Interviewer: The target is a DUF1491 family protein from Acetobacteraceae, with this sequence: MTARLKAGLWVRALLRQTAMQGHSAMVLRRGDEDAGAVIVVLIDRAGGLAVLREQAAFGEDEAGWTRVEVADQAALDAYLDRQRRYDPDLWVIELEVPAVSDPVEGTLGTRGAA

The starting nanobody, numbered sequentially along its chain, is: QVQLQESGGGLVQAGGSLRLSCAASGHDLEDAHVGWFRQAPGKEREFVGAIGRGSRRTSYADSVKDRFTISRDNAKNTVYLEMNNLKPEDTAVYYCAATSRPGIDPQLEEYYEYWGQGTQVTVSS

Structure prediction before any mutation:
């Protein structure tokens, strides 16, 4: 079992990776630097919205992300407010992608491996 | 060259509202992350909130969440900070800042390439 990357380190790596790809990214909410869970808000230029929630625990053969469909901005805001109330150590990152329907989960990776 | 100019500051009573504007020349704010910061007398400058490049997603400091709203009008190349339910502790010089860097943590001043001169907001009790 490999040690899990610190949340802040993973987030900074994500910001650097998106800059290399020319895509926009912004930390919307800082969480706990060490163990904070991560939510990624996906946006695209067509107005698409989606959410990737980091799974708190998963085995070696699990994907590590749960995709949450949100219908619009109000639904997204309500979802994020609920998650923050439940887990105040949560990180929230906005990530621009070419299309929110694309399965970016595989390229994001997980915090479970070095 | 890029220039940012804040406006809309002034004196307001506690509980009141005020809207600040950040107008830009020399760069399209649609292509920028834009943040608001403030500095009270004798204190270090602190993050207020930000709006993301190419989106309407915003981030706010806990002290102003639910009272302040940031919005963008790309046709006017302007970003707004709408401040409601103002308190004496909101008294400060407010600065807008912008960057074309794709990935940022908006709370960190080092990410911002351009800064306005600031506008004074004074909240009386």
């Amino acid at each position: 079992m490999t040690a899990r990357l610190k949340a802040g380190l993973w987030v900074r790596a994500l910001l650097r990776q998106t800059a290399m790809q020319g895509h926009s990214a912004m930390v919307l909410r800082r969480g706990d630097e060490d163990a904070g869970a991560v939510i990624v808000v996906l946006i695209d230029r067509a107005g698409g919205l989606a959410v990737l929630r980091e799974q708190a625990a998963f085995g070696e053969d699990e994907a590590g992300w749960t995709r949450v469909e949100v219908a619009d901005q109000a639904a997204l805001d309500a979802y994020l407010d609920r998650q923050r109330r439940y887990d105040p150590d949560l990180w929230v990152i906005e990530l621009e992608v070419p299309a929110v329907s694309d399965p970016v989960e595989g390229t994001l990776g997980t915090r479970g491996a070095a | 060259q890029v220039q940012l100019q804040e406006s809309g500051g002034g004196l307001v009573q506690a509980g009141g509202s005020l809207r600040l504007s950040c107008a830009a020349s020399g760069h399209d704010l649609e292509d920028a992350h834009v943040g608001w910061f403030r500095q009270a007398p004798g204190k270090e400058r602190e993050f207020v909130g930000a709006i993301g490049r190419g989106s309407r997603r915003t981030s706010y400091a806990d002290s102003v969440k639910d009272r302040f709203t940031i919005s963008r009008d790309n046709a006017k190349n302007t970003v707004y900070l709408e401040m409601n339910n103002l308190k004496p502790e909101d008294t400060a010089v407010y600065y807008c800042a912008a960057t074309s860097r794709p990935g940022i943590d908006p709370q960190l001043e080092e990410y911002y390439e351009y800064w306005g001169q600031g506008t004074q907001v004074t909240v009386s009790s």

Designer: All structures and binding outcomes here are computed by a model rather than measured.

Interviewer: Rate I51L, G103S and D105N as a first step.

Designer: Harmful, the model predicts. In the binder's CDR3, S103 gains hydrogen bonds to target T18, H23 and A25, but N105 loses the aspartate's salt bridge to target R30. Position 51 in CDR2 only grazes target M26 either way. The lost charge pair may outweigh the new bonds, so the starting design remains the current lead.

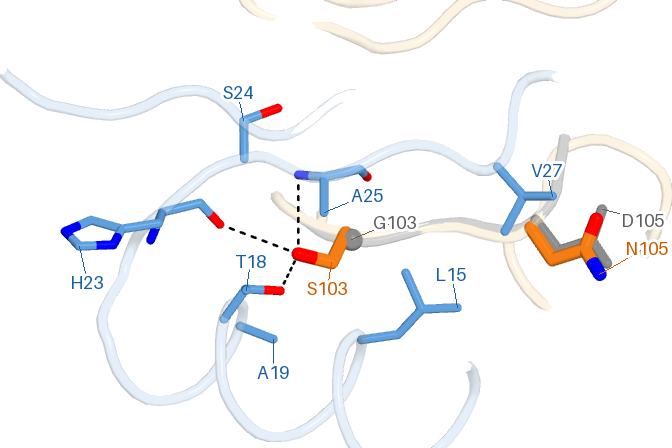
G103S and D105N near target T18, H23, A25 and V27, with old side chains gray, new ones orange and target residues blue. Only one of the repeated predictions is pictured each time, with dashes for its possible hydrogen bonds; only those that persist from model to model count as bonds in the text.

Interviewer: Classify H33R, P102F and P106L: enhancing, neutral or detrimental?

Designer: Strongly detrimental, by prediction. The binder's CDR3 prolines normally rest against the target, P102 at A19 and P106 at M26 and V27, while H33 in CDR1 skims S24 to M26. Larger residues may crowd this surface, but the model cannot place the variant reliably.

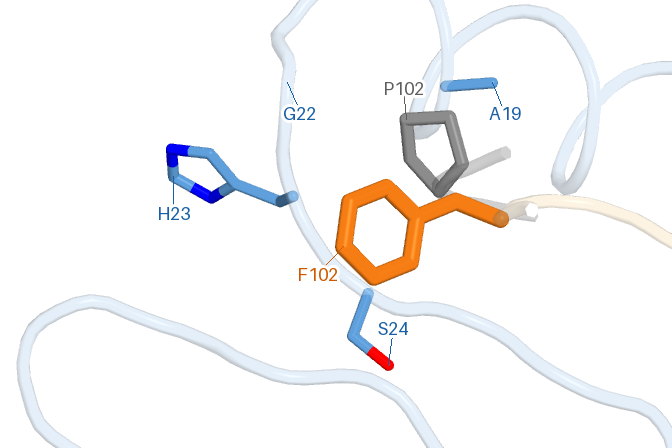
P102F beside target A19, G22, H23 and S24.

Interviewer: Are A50T, G103R and P106G harmful or helpful?

Designer: Very harmful, the prediction suggests, and no dependable complex emerges. Binder A50 lies near target M26, and G103 near L15 and A25. Arginine may need too much room there, while glycine at 106 gives up the ring that meets target M26 and V27.

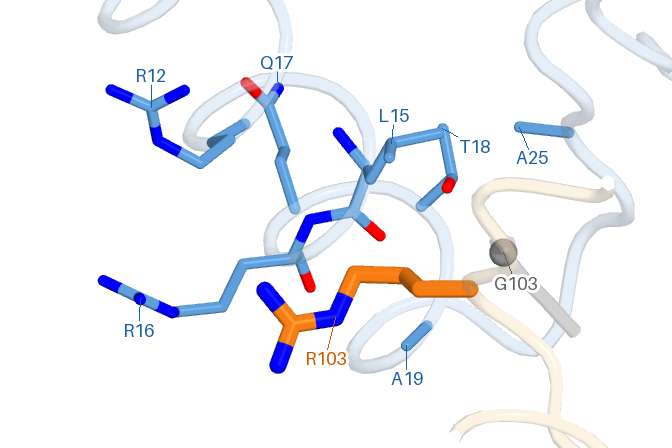
G103R, laid onto the earlier design's pose, near target L15, A19 and A25.

Interviewer: How's binding affected by A50I, G52A and P106E?

Designer: Very negatively, in the model. All three binder positions border target M26. Glutamate would bring charge to a greasy patch, and the CDR2 replacements add bulk, but the docking is too uncertain to say which matters.

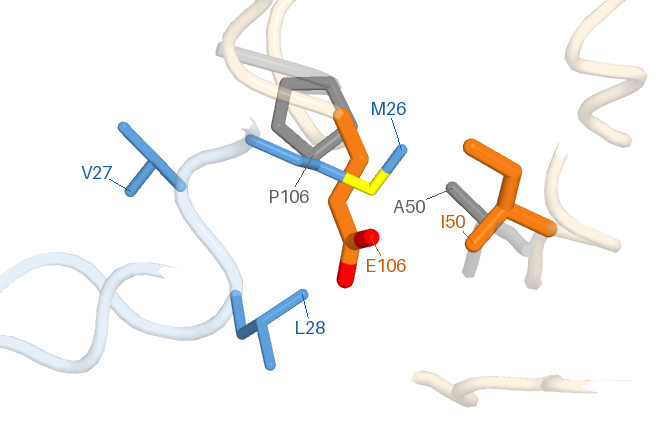
P106E and A50I by target M26, V27 and L28.

Interviewer: Rate G52K, R57L and P102G.

Designer: Most likely very harmful, going by the prediction. Binder K52 gains a salt bridge to target E94. However, L57 loses the arginine's bonds to target Q73 and D77 and its contact with L28 and L76. G102 keeps its backbone bond to target A25 but leaves A19. The lost packing may cost more than the new charge pair earns.

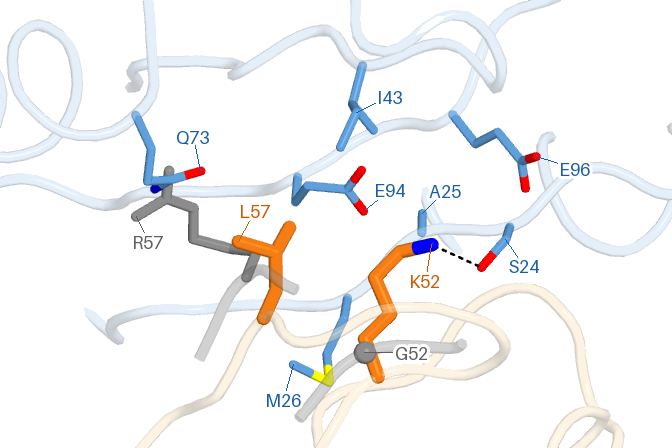
R57L and G52K among target S24, M26, Q73 and E94.

Interviewer: How would you classify R57M, S100E and Q107F?

Designer: Enhancing, by prediction, and this becomes the current lead. Binder M57 also gives up the bonds to target Q73 and D77, but unlike leucine it still reaches L28 and L76, which suggests nonpolar reach matters more than charge there. F107 lies against target R30 as glutamine did, offering a broader face. Position 100 has no lasting contact before or after. The credit belongs to the set.

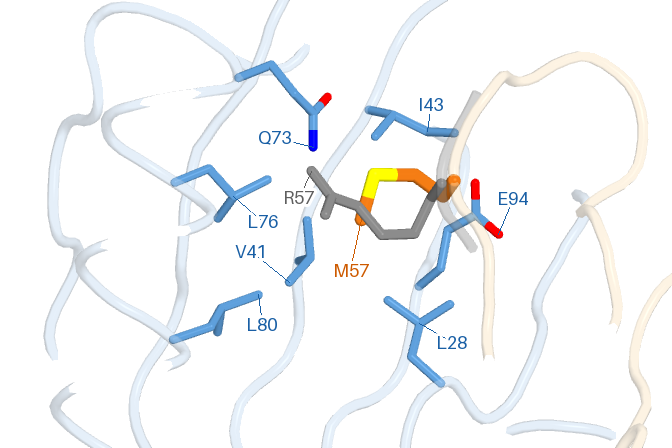
R57M among target L28, L76, L80 and E94.

Interviewer: Is I104T harmful or helpful?

Designer: Harmful, the model says. Binder residue 104 keeps its backbone hydrogen bonds to target A25 and V27, but the smaller, polar threonine loses isoleucine's contact with M26. As this replacement comes alone, it is good evidence that the hydrophobic side chain contributes.

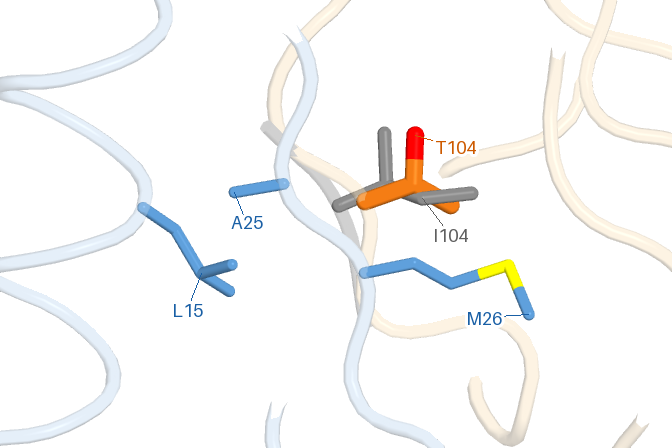
I104T near target L15, A25 and M26.

Interviewer: How's binding affected by P102W, I104M and P106W?

Designer: Very negatively, as computed, with no trustworthy arrangement of the pair. These CDR3 positions normally hug target A19 and the strand from A25 to V27. Two tryptophans may keep the loop from lying close enough to pair with that strand.

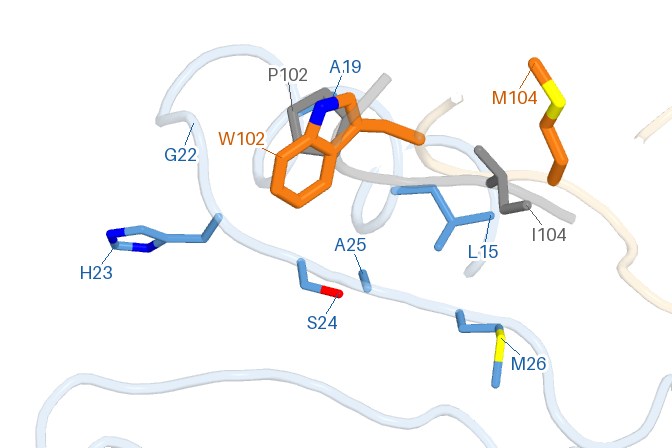
P102W and I104M near target A19, A25 and M26.

Interviewer: Rate R53H, G103D and L108V.

Designer: Predicted to be very harmful. Binder H53 sits more firmly against target S24, V108 loses leucine's faint touch on R30, and D103 presses against L15 and A19. That puts a carboxylate against nonpolar helix residues, which is probably costly.

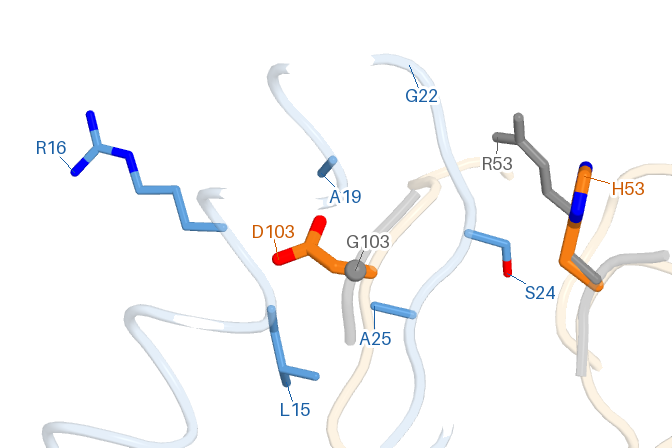
G103D and R53H near target L15, A19 and S24.

Interviewer: Classify S55A, I104T and L108H.

Designer: Strongly detrimental, in the prediction. Binder A55 lacks the hydroxyl that bonded to target E94, and T104 again loses M26. H108 only brushes target R30, as leucine did, but the salt bridge from binder D105 to R30 disappears. These losses plausibly add up.

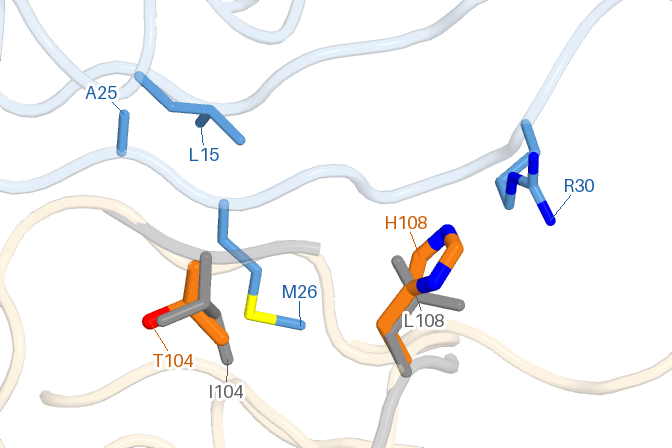
I104T and L108H near target A25, M26 and R30.

Interviewer: Are G52Y, G103L and F107H harmful or helpful?

Designer: Very harmful, the model suggests, and it finds no convincing fit. Binder G52 lies by target M26 and E94, and G103 by L15 and A25, so both large replacements could obstruct the approach. Histidine also displaces the phenyl ring that met target R30.

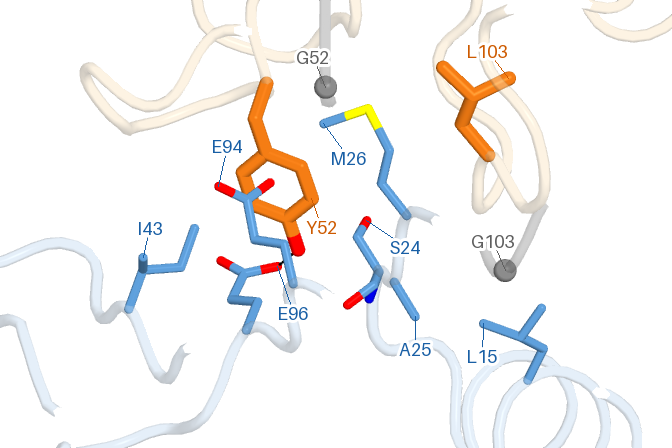
G52Y and G103L near target L15, A25, M26 and E94.

Interviewer: How's binding affected by S59D, P106H and L108W?

Designer: Very negatively, by prediction. In the current lead, binder S59 bonds to the backbone of target L28, P106 meets M26 and V27, and L108 skims R30. Charge or bulk along this strand may fit poorly, though the variant's placement is too doubtful to tell.

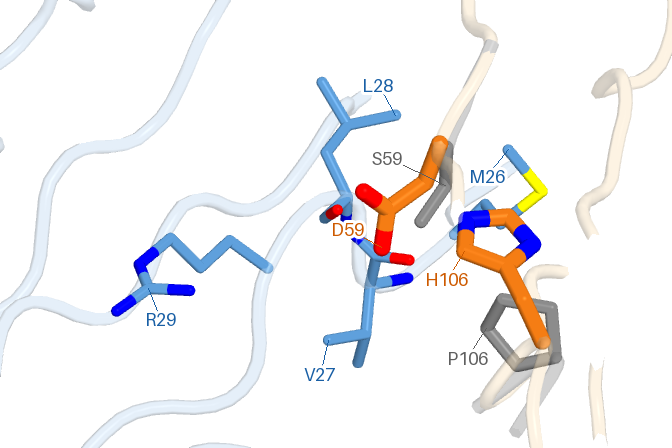
P106H and S59D, laid onto the earlier design's pose, along target M26 to R29.

Interviewer: Rate H33P, P106A and E110S.

Designer: Neutral, most likely, according to the model, so the current lead stays. Binder P33 keeps contact with target M26 but loses the hydrogen bonds histidine makes to S24 and A25 in the current lead. A106 still meets M26 and bonds to the V27 backbone, while position 110 stays out of contact. Nearby, binder R53 gains bonds to target S24 and E94, and M57 loses L76. Gains and losses seem to cancel.

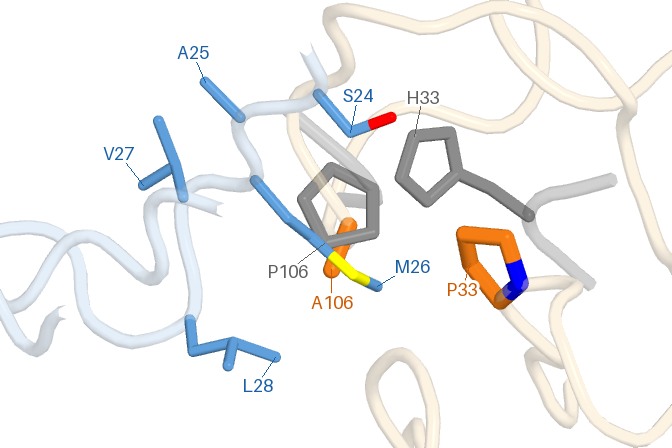
P106A and H33P along target S24 to L28.

Interviewer: Classify A50V, S59H and F107L.

Designer: Strongly detrimental, as modelled. Binder V50 gains contact with target M26, and H59 preserves serine's interactions with L28. But L107 scarcely reaches target R30, although binder L108 now meets it, and M57 loses target L28. Giving up the aromatic ring and crowding CDR2 could both contribute.

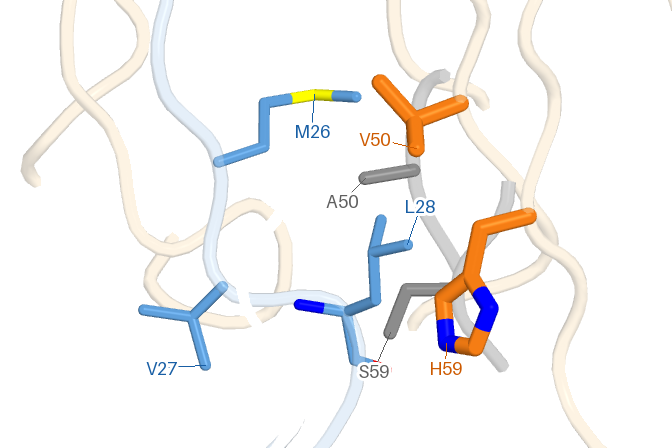
S59H and A50V by target M26, V27 and L28.

Interviewer: Are R53Q, D105H and Y111Q harmful or helpful?

Designer: Very harmful, the prediction indicates. Binder Q53 gains a hydrogen bond to target S24, and Q111 loses tyrosine's light touch on L15. H105 contacts target R12, L15 and V27 but forfeits the R30 salt bridge. As with asparagine, the missing negative charge is a likely cause.

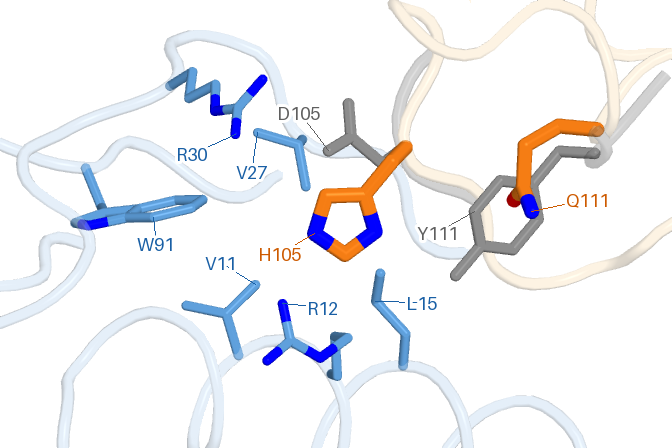
D105H and Y111Q near target R12, L15, V27 and R30.

Interviewer: How's binding affected by G103P?

Designer: Very negatively, in the model. Binder P103 only grazes the target, yet its neighbors P102 and I104 both lose their backbone bonds to target A25, and I104 shifts from M26 toward R12 and L15. Proline apparently forces the loop out of its strand pairing. Every replacement tried here accompanies a decline, suggesting that glycine's small size and flexibility both matter.

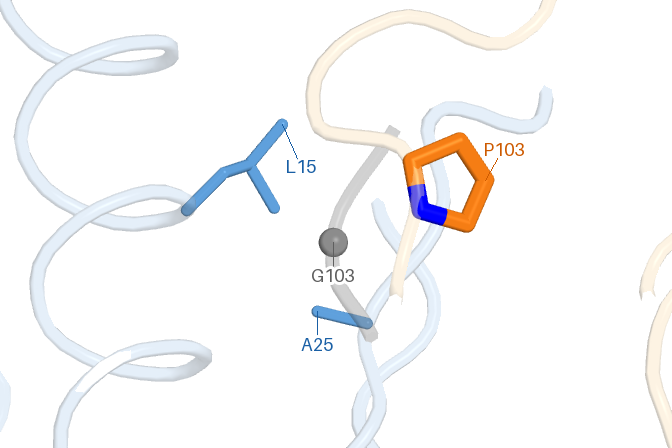
G103P beside target L15 and A25.

Interviewer: Rate S59P.

Designer: Beneficial, the model predicts, and it joins the current lead. Binder residue 59 loses its hydrogen bond to the target L28 backbone, but the ring nestles against both M26 and L28. Binder R56 and M57 gain backbone hydrogen bonds to target E94, and F107 reaches L28. A compact, nonpolar ring seems to suit this patch and may steady CDR2.

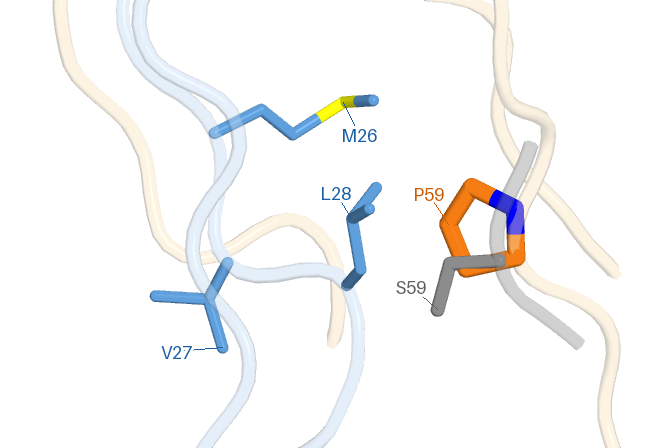
S59P against target M26, V27 and L28.

Interviewer: Classify P102K.

Designer: Neutral, by prediction, so it isn't kept. Binder K102 retains proline's contact with target A19 and backbone bond to A25, and additionally reaches G22 and H23. Proline is evidently not essential here, perhaps because a slender, flexible chain can do the same job.

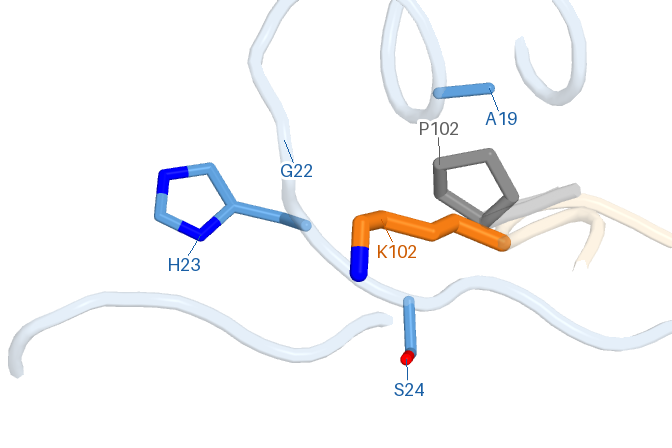
P102K by target A19, G22, H23 and S24.

Interviewer: Are A32Y, G54N and Y112F harmful or helpful?

Designer: Helpful, the model suggests, and all three are kept. Binder G54 only brushed target I43, whereas N54 lies against E96 and hydrogen-bonds to it, as an amide readily does with a carboxylate. Binder R53 also gains a bond to target S24. Positions 32 and 112 make no lasting contact before or after, so N54 is the visible explanation, though no variant isolates it.

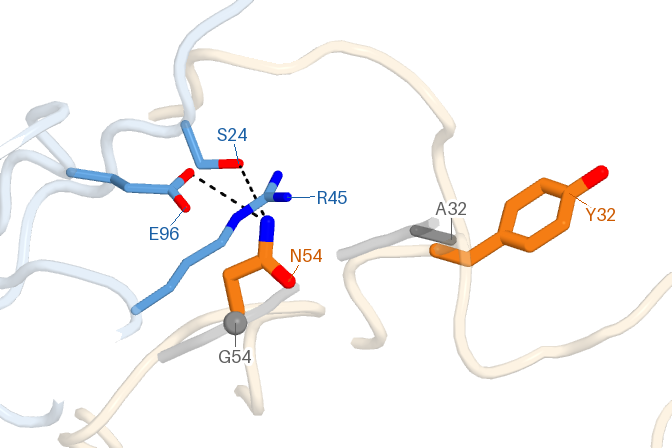
G54N near target S24, R45 and E96.

Interviewer: Which design is best overall?

Designer: The current lead, carrying A32Y, G54N, R57M, S59P, S100E, Q107F and Y112F. It is predicted to bind far better than the start, with a confidently modelled interface. Its sequence is: QVQLQESGGGLVQAGGSLRLSCAASGHDLEDYHVGWFRQAPGKEREFVGAIGRNSRMTPYADSVKDRFTISRDNAKNTVYLEMNNLKPEDTAVYYCAATERPGIDPFLEEYFEYWGQGTQVTVSS

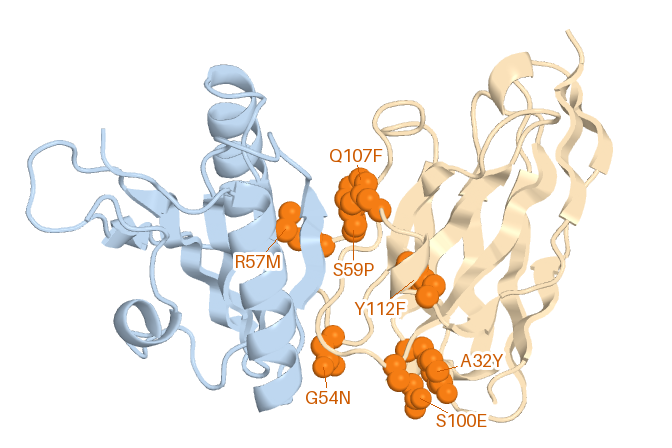
The whole final complex, with the target pale blue, the binder pale orange and side chains that differ from the start as orange spheres.

Interviewer: What does this target want from a binder?

Designer: The predictions favor a binder built around the target's strand from A25 to R30. In CDR3, that means backbone pairing through positions 102 and 104, glycine at 103, hydrophobic isoleucine at 104 against target M26, and a small nonpolar residue at 106. Target R30 appears to suit an acid at binder 105 and an aromatic ring at 107.

In CDR2, they favor a long nonpolar side chain at 57 and proline at 59, covering target M26, L28 and L80 between them. Polar partners belong around that patch, with binder R53 at target S24, N54 at E96, and the backbone at E94.

They disfavor replacing binder G103, removing the charge at 105 or making 104 polar. Enlarging 50 or 52, and putting aromatics at 102 or bulk at 106, also look unfavorable, though those replacements appear only in combinations. Extra contacts seem to be worth little when they come at the cost of the strand pairing, the nonpolar packing or the salt bridge to target R30.